# Mutations in a minibinder against transcription-repair coupling factor

The target was the transcription-repair coupling factor from Archaeoglobi.

Target sequence: MKIIQNVIEEAKEGDKILITFPDLYSFYSVFSWLNQVFGDFFWILWTDAAVERVNHLGKKYNFPRNGEAIVIASEKDCFFLRVIERLELEEIRRLNSLLPENRLILSFGINFLNFYGRDLSRVIDSLIEIENGILITAIVGKAPEELKTFHDFQIDVMRSEDSFIAYHNYVAKLTFSMKGGVTILSDSLDLR

Starting binder sequence: LPKFDDGEPVEINVEEAVPGDGEEAEEKRSEIIREIIREFYKNNGEYMKERKRIFRDWLRSLL

Folding the sequences together gives this model.
């Protein structure tokens, strides 16, 4: 947990953080903890699939309980977040003007656009220009390679391969790209 | 996709560097992590800006 918290604490306005998760439970566990530490998120929910998953978490785990959301490419009701705006994908250029300063902005479900056969290039171009807040892109599953290139920090949450020992269920690996090298930090996560 | 040849990765296992389960060990691990992040910004902030610019230019050439 601390490695993810430390990245967010050191991040600057306009920074981009990519976090990948092996399952929805680890996503919930991490962000419910971060919500306690940093307060409510400003959400971006992409497609019906993201809205459905957030509604499921709210019902099952009472998270999220509060926060604002922009919903993109979905008409589904969002039961646990206050939807302030709905955008069609063709309106994505408006997104940057709707985002608050000095907030953690949690983007969930962008990978589902590929699942629906939609081109990510225009979406990624719009995300790169976001200067407000700290953008946290969360993906349950494998991130598209295009997302990895422009984020300032990449965090991969993985199930521990030592699960037969059953002491640490997850590991977080933080990757930065540097001139002349790549640094990878790893730390165990105790998720409940 | 543009390639950025960043060289060979350097791996640091923070739990191996500071073993233990107590709050003192966790705080020391956090101090190591924060110092590495701060050195990253200090030494590579401009590189990352240039890398993003190159990637965005490439991406826009496809649109």
């Amino acid at each position: 947990m601390k490695i993810i918290q430390n990245v967010i604490e050191e991040a600057k306005e306009g920074d981009k953080i990519l976090i990948t998760f092996p399952d929805l439970y680890s996503f919930y566990s991490v962000f419910s903890w971060l919500n306690q530490v940093f307060g409510d998120f400003f959400w971006i929910l992409w497609t019906d699939a993201a809205v459905e998953r957030v509604n499921h978490l709210g019902k099952k785990y009472n998270f999220p309980r509060n926060g604002e959301a922009i919903v993109i490419a979905s008409e589904k009701d969002c039961f646990f977040l206050r939807v302030i705006e709905r955008l069609e994908l063709e309106e994505i250029r408006r997104l940057n003007s709707l985002l608050p300063e000095n907030r953690l902005i949690l983007s969930f479900g962008i990978n589902f656009l590929n699942f629906y056969g939609r081109d990510l290039s225009r979406v990624i171009d719009s995300l790169i220009e976001i200067e407000n807040g700290i953008l946290i892109t969360a993906i349950v599953g494998k991130a598209p390679e295009e997302l990895k290139t422009f984020h300032d920090f990449q965090i991969d949450v993985m199930r521990s391969e030592d699960s037969f020992i059953a002491y640490h269920n997850y590991v977080a690996k933080l990757t930065f790209s540097m001139k002349g090298g790549v640094t990878i930090l790893s730390d165990s996560l105790d998720l409940r | 996709l543009p390639k950025f040849d960043d060289g060979e990765p350097v791996e640091i296992n923070v739990e191996e560097a500071v073993p233990g389960d107590g709050e003192e060990a966790e705080e020391k691990r956090s101090e190591i992590i924060r110092e590495i992040i701060r050195e990253f910004y200090k030494n590579n902030g401009e590189y990352m800006k240039e890398r993003k610019r190159i990637f965005r230019d490439w991406l826009r050439s496809l649109l």

All structures and effects on binding described here were predicted, and none was measured.

Design 1. E8H and F40V were introduced into the starting binder, the first baseline. Glu8, in a loop, grazed target Gly181 and Val182, while Phe40, in helix 1, lay against target Phe153, Phe176 and Met178. Predicted affinity stayed near that of the baseline, which was kept. His8 remained peripheral and Val40 reached only target Phe176, so a smaller hydrophobic side chain seemed tolerable in this setting.

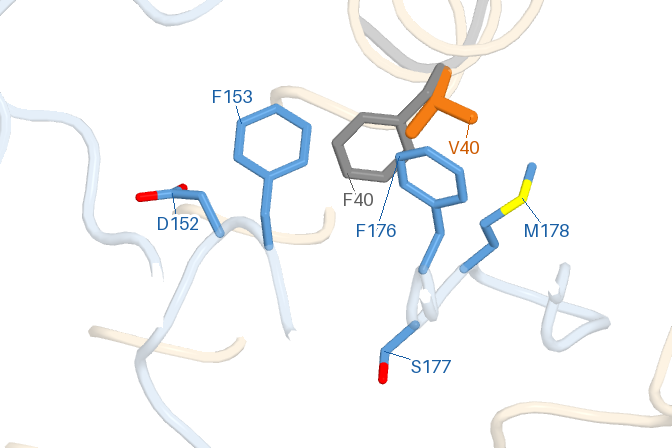
F40V near target Phe153, Phe176 and Met178, with the old side chain gray, the new one orange and target residues blue. Each close-up shows one of several predicted models, with close polar atoms joined by dashes; the text counts only contacts that most of the models share.

Design 2. E26Q changed a helix 1 glutamate that brushed target Lys2, and R51G removed a helix 2 arginine hydrogen-bonded to target Ser177. The pair was predicted to hurt binding severely. The binder could not be placed reliably, leaving no contacts to interpret. Glycine may have destabilized helix 2, although neither mutation was tested alone.

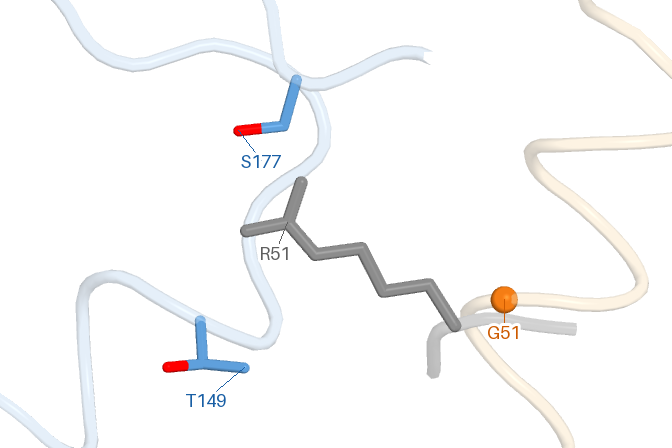
R51G with target Thr149 and Ser177.

Design 3. S30T in helix 1 and R51Y in helix 2 replaced residues that formed hydrogen bonds to target Asn6 and Ser177, respectively. The binder ended up with weaker predicted binding than the baseline. Thr30 only skimmed target Lys2 and Asn6, and Tyr51 rested on target Thr149. Binder Asp6 also lost its bonds to target Ser177 and Gly181, suggesting that the new packing did not repay the lost polar contacts.

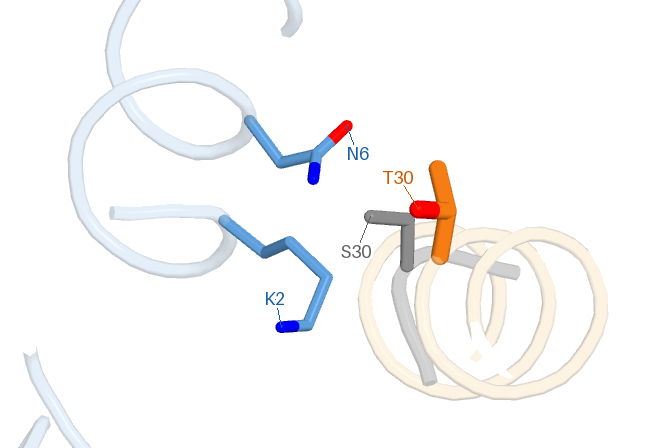
S30T with target Lys2 and Asn6.

Design 4. D6E lengthened a loop residue bonded to target Ser177 and Gly181. Y41R replaced a helix 1 tyrosine that lay against target Lys12 and Phe153 and hydrogen-bonded to Asp15. The pair was computed to be affinity-neutral and was not retained. Glu6 made backbone bonds with target Gly181 and Val182. Arg41 formed a salt bridge with target Asp15 and bonded to the Glu10 backbone, perhaps offsetting the lost aromatic contact.

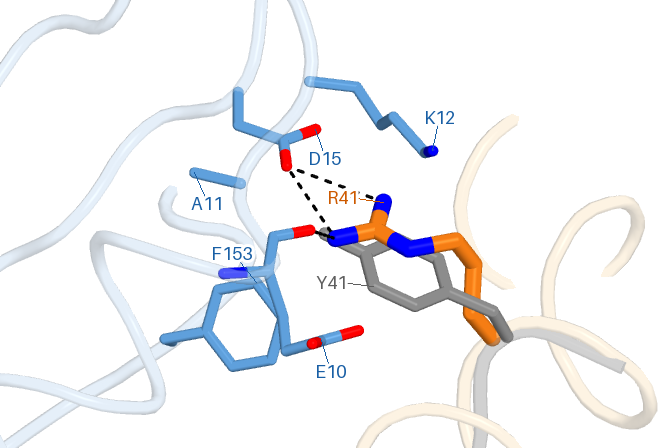
Y41R with target Glu10, Lys12, Asp15 and Phe153.

Design 5. L1D altered the N-terminal leucine, which touched target Glu146, and R51S shortened the arginine bonded to target Ser177. The predicted effect on binding was unfavorable. Neither new residue held a lasting contact, and binder Asp6 lost its hold on target Ser177, Gly181 and Val182. Serine was probably too short to reach the target, and aspartate may have been repelled by target Glu146.

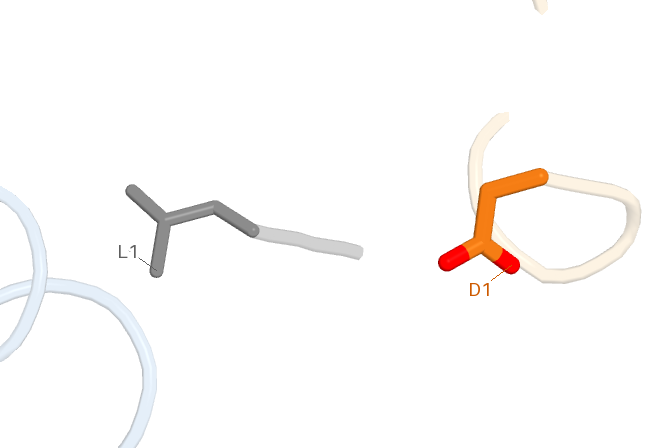
L1D, with the old binder overlaid on the new pose and no target residue near enough to draw.

Design 6. D6W replaced the loop aspartate bonded to target Ser177, and E11Q neutralized a strand residue lying on target Ile184. With both in place, the binder was predicted to match the baseline, which stayed unchanged. Trp6 leaned on target Ser177 and Val182 and made backbone bonds with Gly181 and Val182, while binder Gln11 preserved the original packing. Neither negative charge appeared essential.

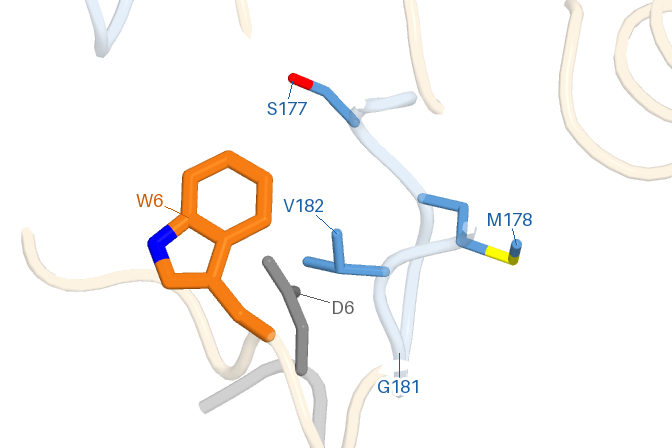
D6W with target Ser177, Gly181 and Val182.

Design 7. R51N and R56K exchanged two helix 2 arginines. Arg51 had bonded to target Ser177, and Arg56 had contacted target Ile128 and formed salt bridges with Asp125 and Glu129. Predicted affinity diminished relative to the baseline. Asn51 found no stable partner, and Lys56 kept only the bridge to target Glu129. Arginine's reach and broad guanidinium group may have mattered at either site.

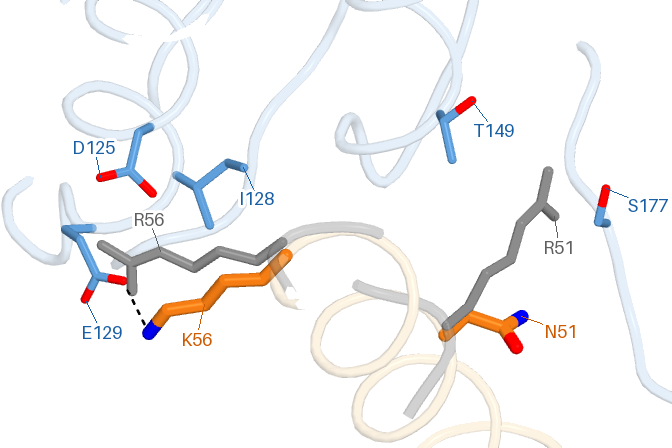
R56K and R51N with target Asp125, Ile128, Glu129, Thr149 and Ser177.

Design 8. D6Y replaced the aspartate bonded to target Ser177. N44V changed a residue in the loop between the helices that touched target Met178 and bonded to the Lys179 backbone. In the calculation, the pair hurt binding. Tyr6 packed much as tryptophan had, but Val44 lacked the hydrogen bond, and binder Tyr47 came away from target Met178 and Lys179. Since position 6 had tolerated a large ring, a poor fit of branched valine in the loop was the likelier cause.

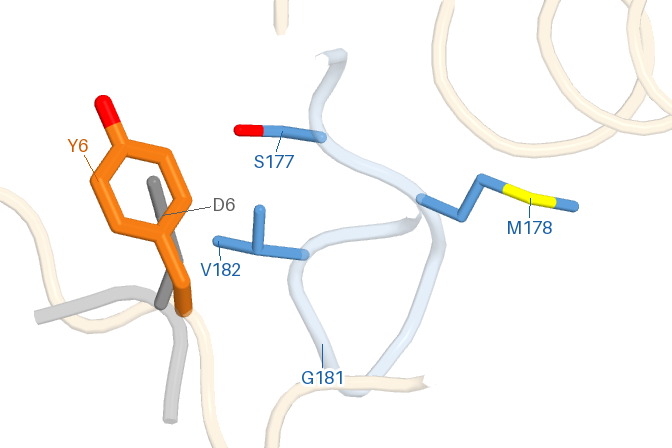
D6Y with target Ser177, Gly181 and Val182.

Design 9. M48R changed a helix 2 methionine in marginal contact with target His151 and Ser177, and L63V shortened the C-terminal leucine lying on target Ser121 and Arg122. The binder was expected to bind about as well as before, and the baseline stood. Arg48 formed salt bridges with target Asp15 and Asp152, whereas binder Val63 made no persistent contact. The effects may have cancelled, or both may have been small.

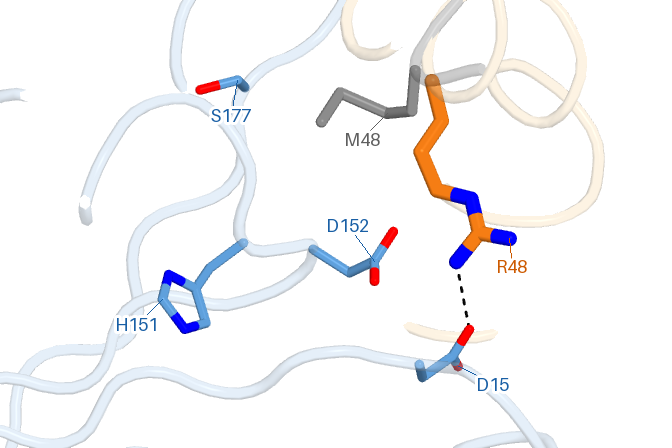
M48R with target Asp15, His151, Asp152 and Ser177.

Design 10. E11Q, at the strand position beside target Ile184, was combined with I37K in helix 1, where isoleucine sat against target Val7, Glu10 and Phe153. The pair was computed to be strongly affinity-reducing. No dependable bound structure emerged. Because E11Q had been tolerated in design 6, the probable cause was the lysine, whose charge would be costly to bury in a largely nonpolar site.

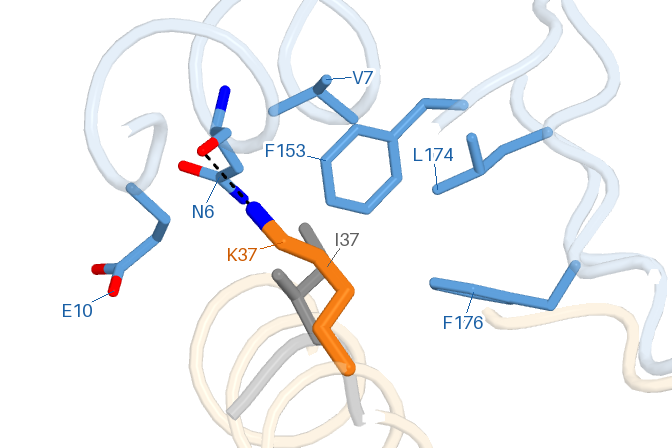
I37K with target Val7, Glu10 and Phe153.

Design 11. N13D altered a strand residue that grazed target Ser186. F55L removed a helix 2 ring that contacted target Ile124, Ile128, Glu146, Thr149 and Phe150. The predicted effect on binding was essentially null, and neither mutation was kept. Asp13 stayed marginal, while Leu55 still met target Thr149 and Phe150, which apparently sufficed here.

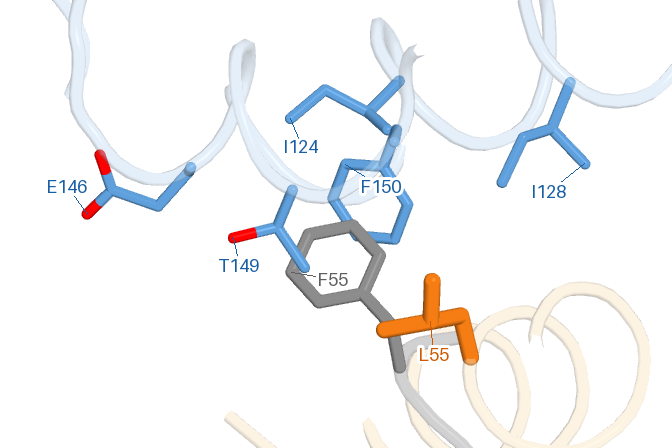
F55L with target Ile124, Ile128, Glu146, Thr149 and Phe150.

Design 12. V10T changed a strand residue whose backbone paired with target Val182 and Ile184, and N44G removed the loop side chain that engaged target Met178 and Lys179. With these in place, the binder was predicted to outbind the baseline by a wide margin, and it became the new baseline. Thr10 kept the backbone pairing, and Gly44 scarcely reached target Met178. Binder Val14, Ile33 and Ile37 gained packing against target Leu185, Lys2 and Asn6, respectively, although binder Arg51 lost its bond to target Ser177. Glycine may have eased the turn between the helices, and threonine suits an exposed strand, but the local contacts did not explain the gain or assign it to either mutation.

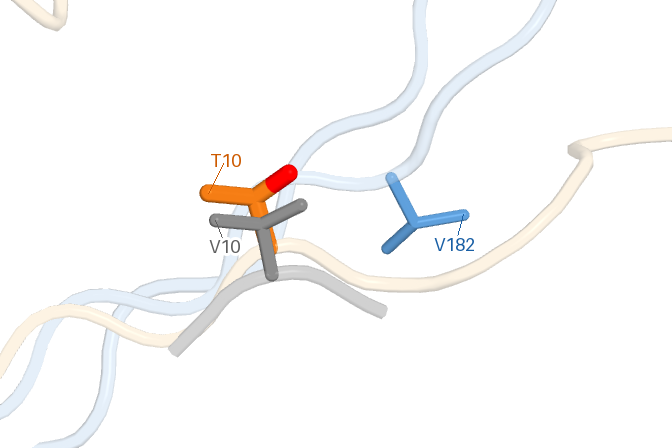
V10T with target Val182.

Design 13. Y41P and F55L were made on this baseline. Tyr41 had engaged target Glu10, Lys12, Asp15 and Phe153, and binder Phe55 had covered target Ile128, Glu146, Thr149 and Phe150. Predicted affinity fell far below the baseline. Pro41 held no lasting contact, and Leu55 retained target Ile128 and Phe150. Proline, which lacks a backbone NH, may have distorted helix 1 as well as forfeiting the tyrosine's contacts, though the leucine could also have contributed.

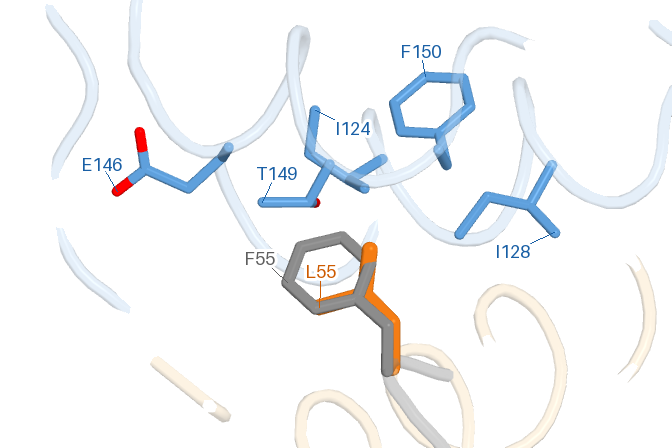
F55L beside target Ile128, Glu146, Thr149 and Phe150.

Design 14. F40V and F55L removed a ring from each helix. Phe40 had rested on target Asp152, Phe153 and Phe176, and binder Phe55 on the patch around target Phe150. The pair hurt predicted binding greatly. Val40 touched only target Phe176, and Leu55 lost target Glu146. Each mutation had been tolerated in a different pairing on the starting binder, so either shrinking both anchors was too much or the newer baseline depended more on them.

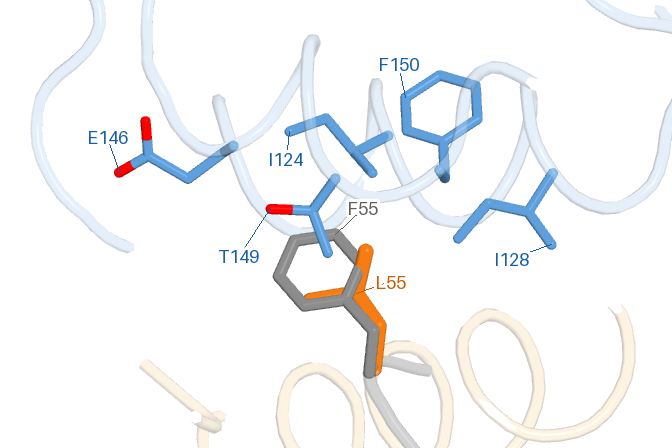
F55L among target Ile124, Ile128, Glu146, Thr149 and Phe150.

Design 15. L1M replaced the terminal leucine, which now lay on target Glu145, and S30T changed a helix 1 serine that now only brushed target Lys2 and Asn6. The binder ended up with better predicted binding and became the baseline. Met1 spanned target Glu145 and Glu146, while binder Thr30 remained marginal. Binder Glu8 and Asn13 gained hydrogen bonds to target Val182 and Ser186, respectively. Methionine's reach and the added bonding along the strand may have helped, but the separate contributions were unresolved.

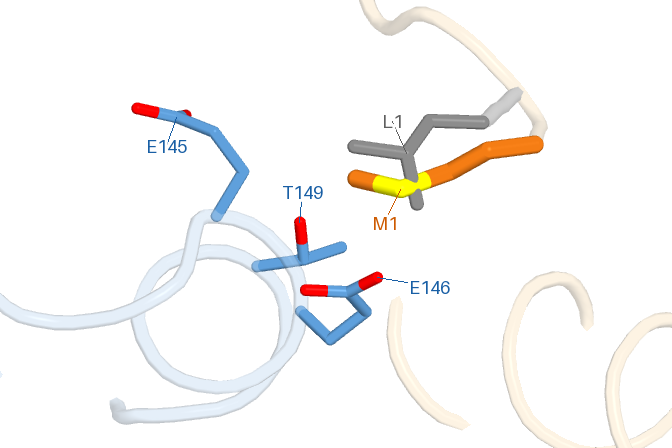
L1M with target Glu145, Glu146 and Thr149.

Design 16. E39R reversed the charge of a helix 1 residue touching target Met178. Y47E replaced a helix 2 tyrosine that lay across target Ser177, Met178 and Lys179. The pair was modelled as strongly affinity-reducing. Arg39 still touched target Met178, but Glu47 had no stable partner. Loss of the ring was the likelier cause, since a smaller, charged side chain would cover this surface poorly.

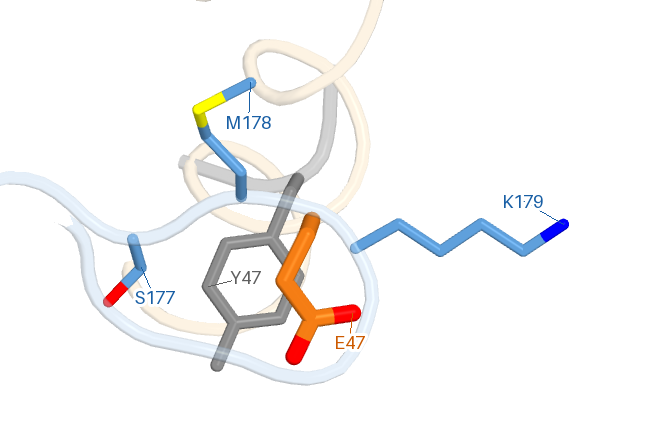
Y47E with target Ser177, Met178 and Lys179.

Design 17. E26Y replaced a helix 1 glutamate now in a salt bridge with target Lys2, and Y47Q replaced the tyrosine covering target Ser177 to Lys179. The computed effect on binding was unfavorable. Tyr26 leaned on target Lys2 without the charge pairing, and Gln47 only grazed the tyrosine's former partners. This again suggested a need for the ring at position 47, although the lost salt bridge may have shared the cost.

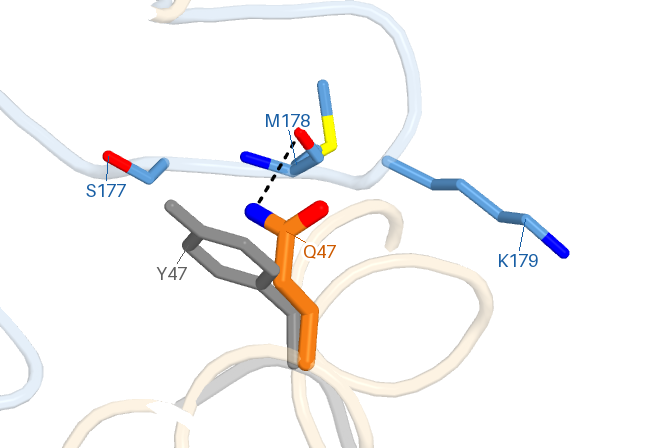
Y47Q with target Ser177, Met178 and Lys179.

Design 18. I36P and F40E both lay in helix 1. Ile36 had contacted target Phe176 and Leu185, and binder Phe40 had contacted target Asp152, Phe153 and Phe176. With both in place, the binder was predicted to underperform the baseline. Pro36 and Glu40 each settled against target Phe176 and Met178, giving up the other partners. Proline within a helix and a carboxylate beside aromatic residues were both plausible penalties.

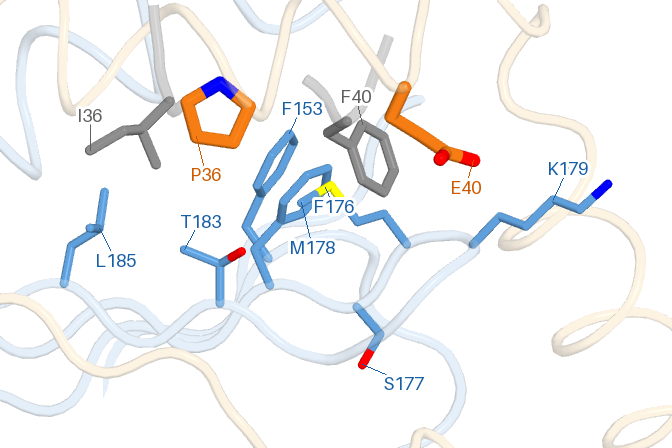
F40E and I36P with target Phe153, Phe176, Met178 and Leu185.

The best of the series was design 15, which carried L1M, V10T, S30T and N44G. Its interface was modelled with confidence, and its predicted binding was far better than that of the starting binder.

Final binder sequence: MPKFDDGEPTEINVEEAVPGDGEEAEEKRTEIIREIIREFYKNGGEYMKERKRIFRDWLRSLL

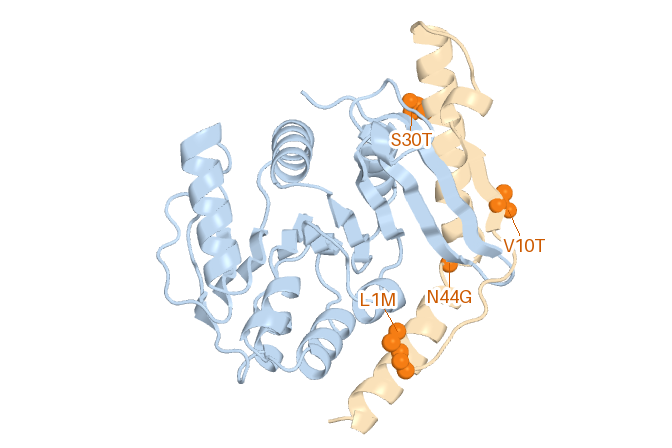
The final complex, with the target pale blue, the binder pale orange and side chains that differ from the start as orange spheres.

Overall, the predictions favored a binder that paired its strand, through the backbone of positions 10 to 14, with target Val182, Ile184 and Ser186, and set large hydrophobic side chains along both helices. In helix 1, binder Ile33, Ile36, Ile37 and Phe40 covered the surface formed by target Ile3, Val7, Phe153, Phe176 and Leu185, while position 41 accepted tyrosine or arginine, both able to reach target Asp15. In helix 2, the favored residues were Tyr47 over target Ser177 to Lys179, binder Phe55 near target Phe150, and arginines at 56 and 60 facing the acidic patch of target Asp125 and Glu129. Every design lacking binder Arg51 had weaker predicted binding, although its bond to target Ser177 was dispensable.

The predictions also favored binder Thr10 with Gly44, and Met1 with Thr30, each supported only as a pair. Binder positions 6, 8, 11 and 13 tolerated substitution. The changes to avoid, as inferred from paired mutations, were charge at positions 37 or 40, proline in helix 1, valine at 44, loss of Tyr47 or Arg51, and shrinking Phe40 and Phe55 together.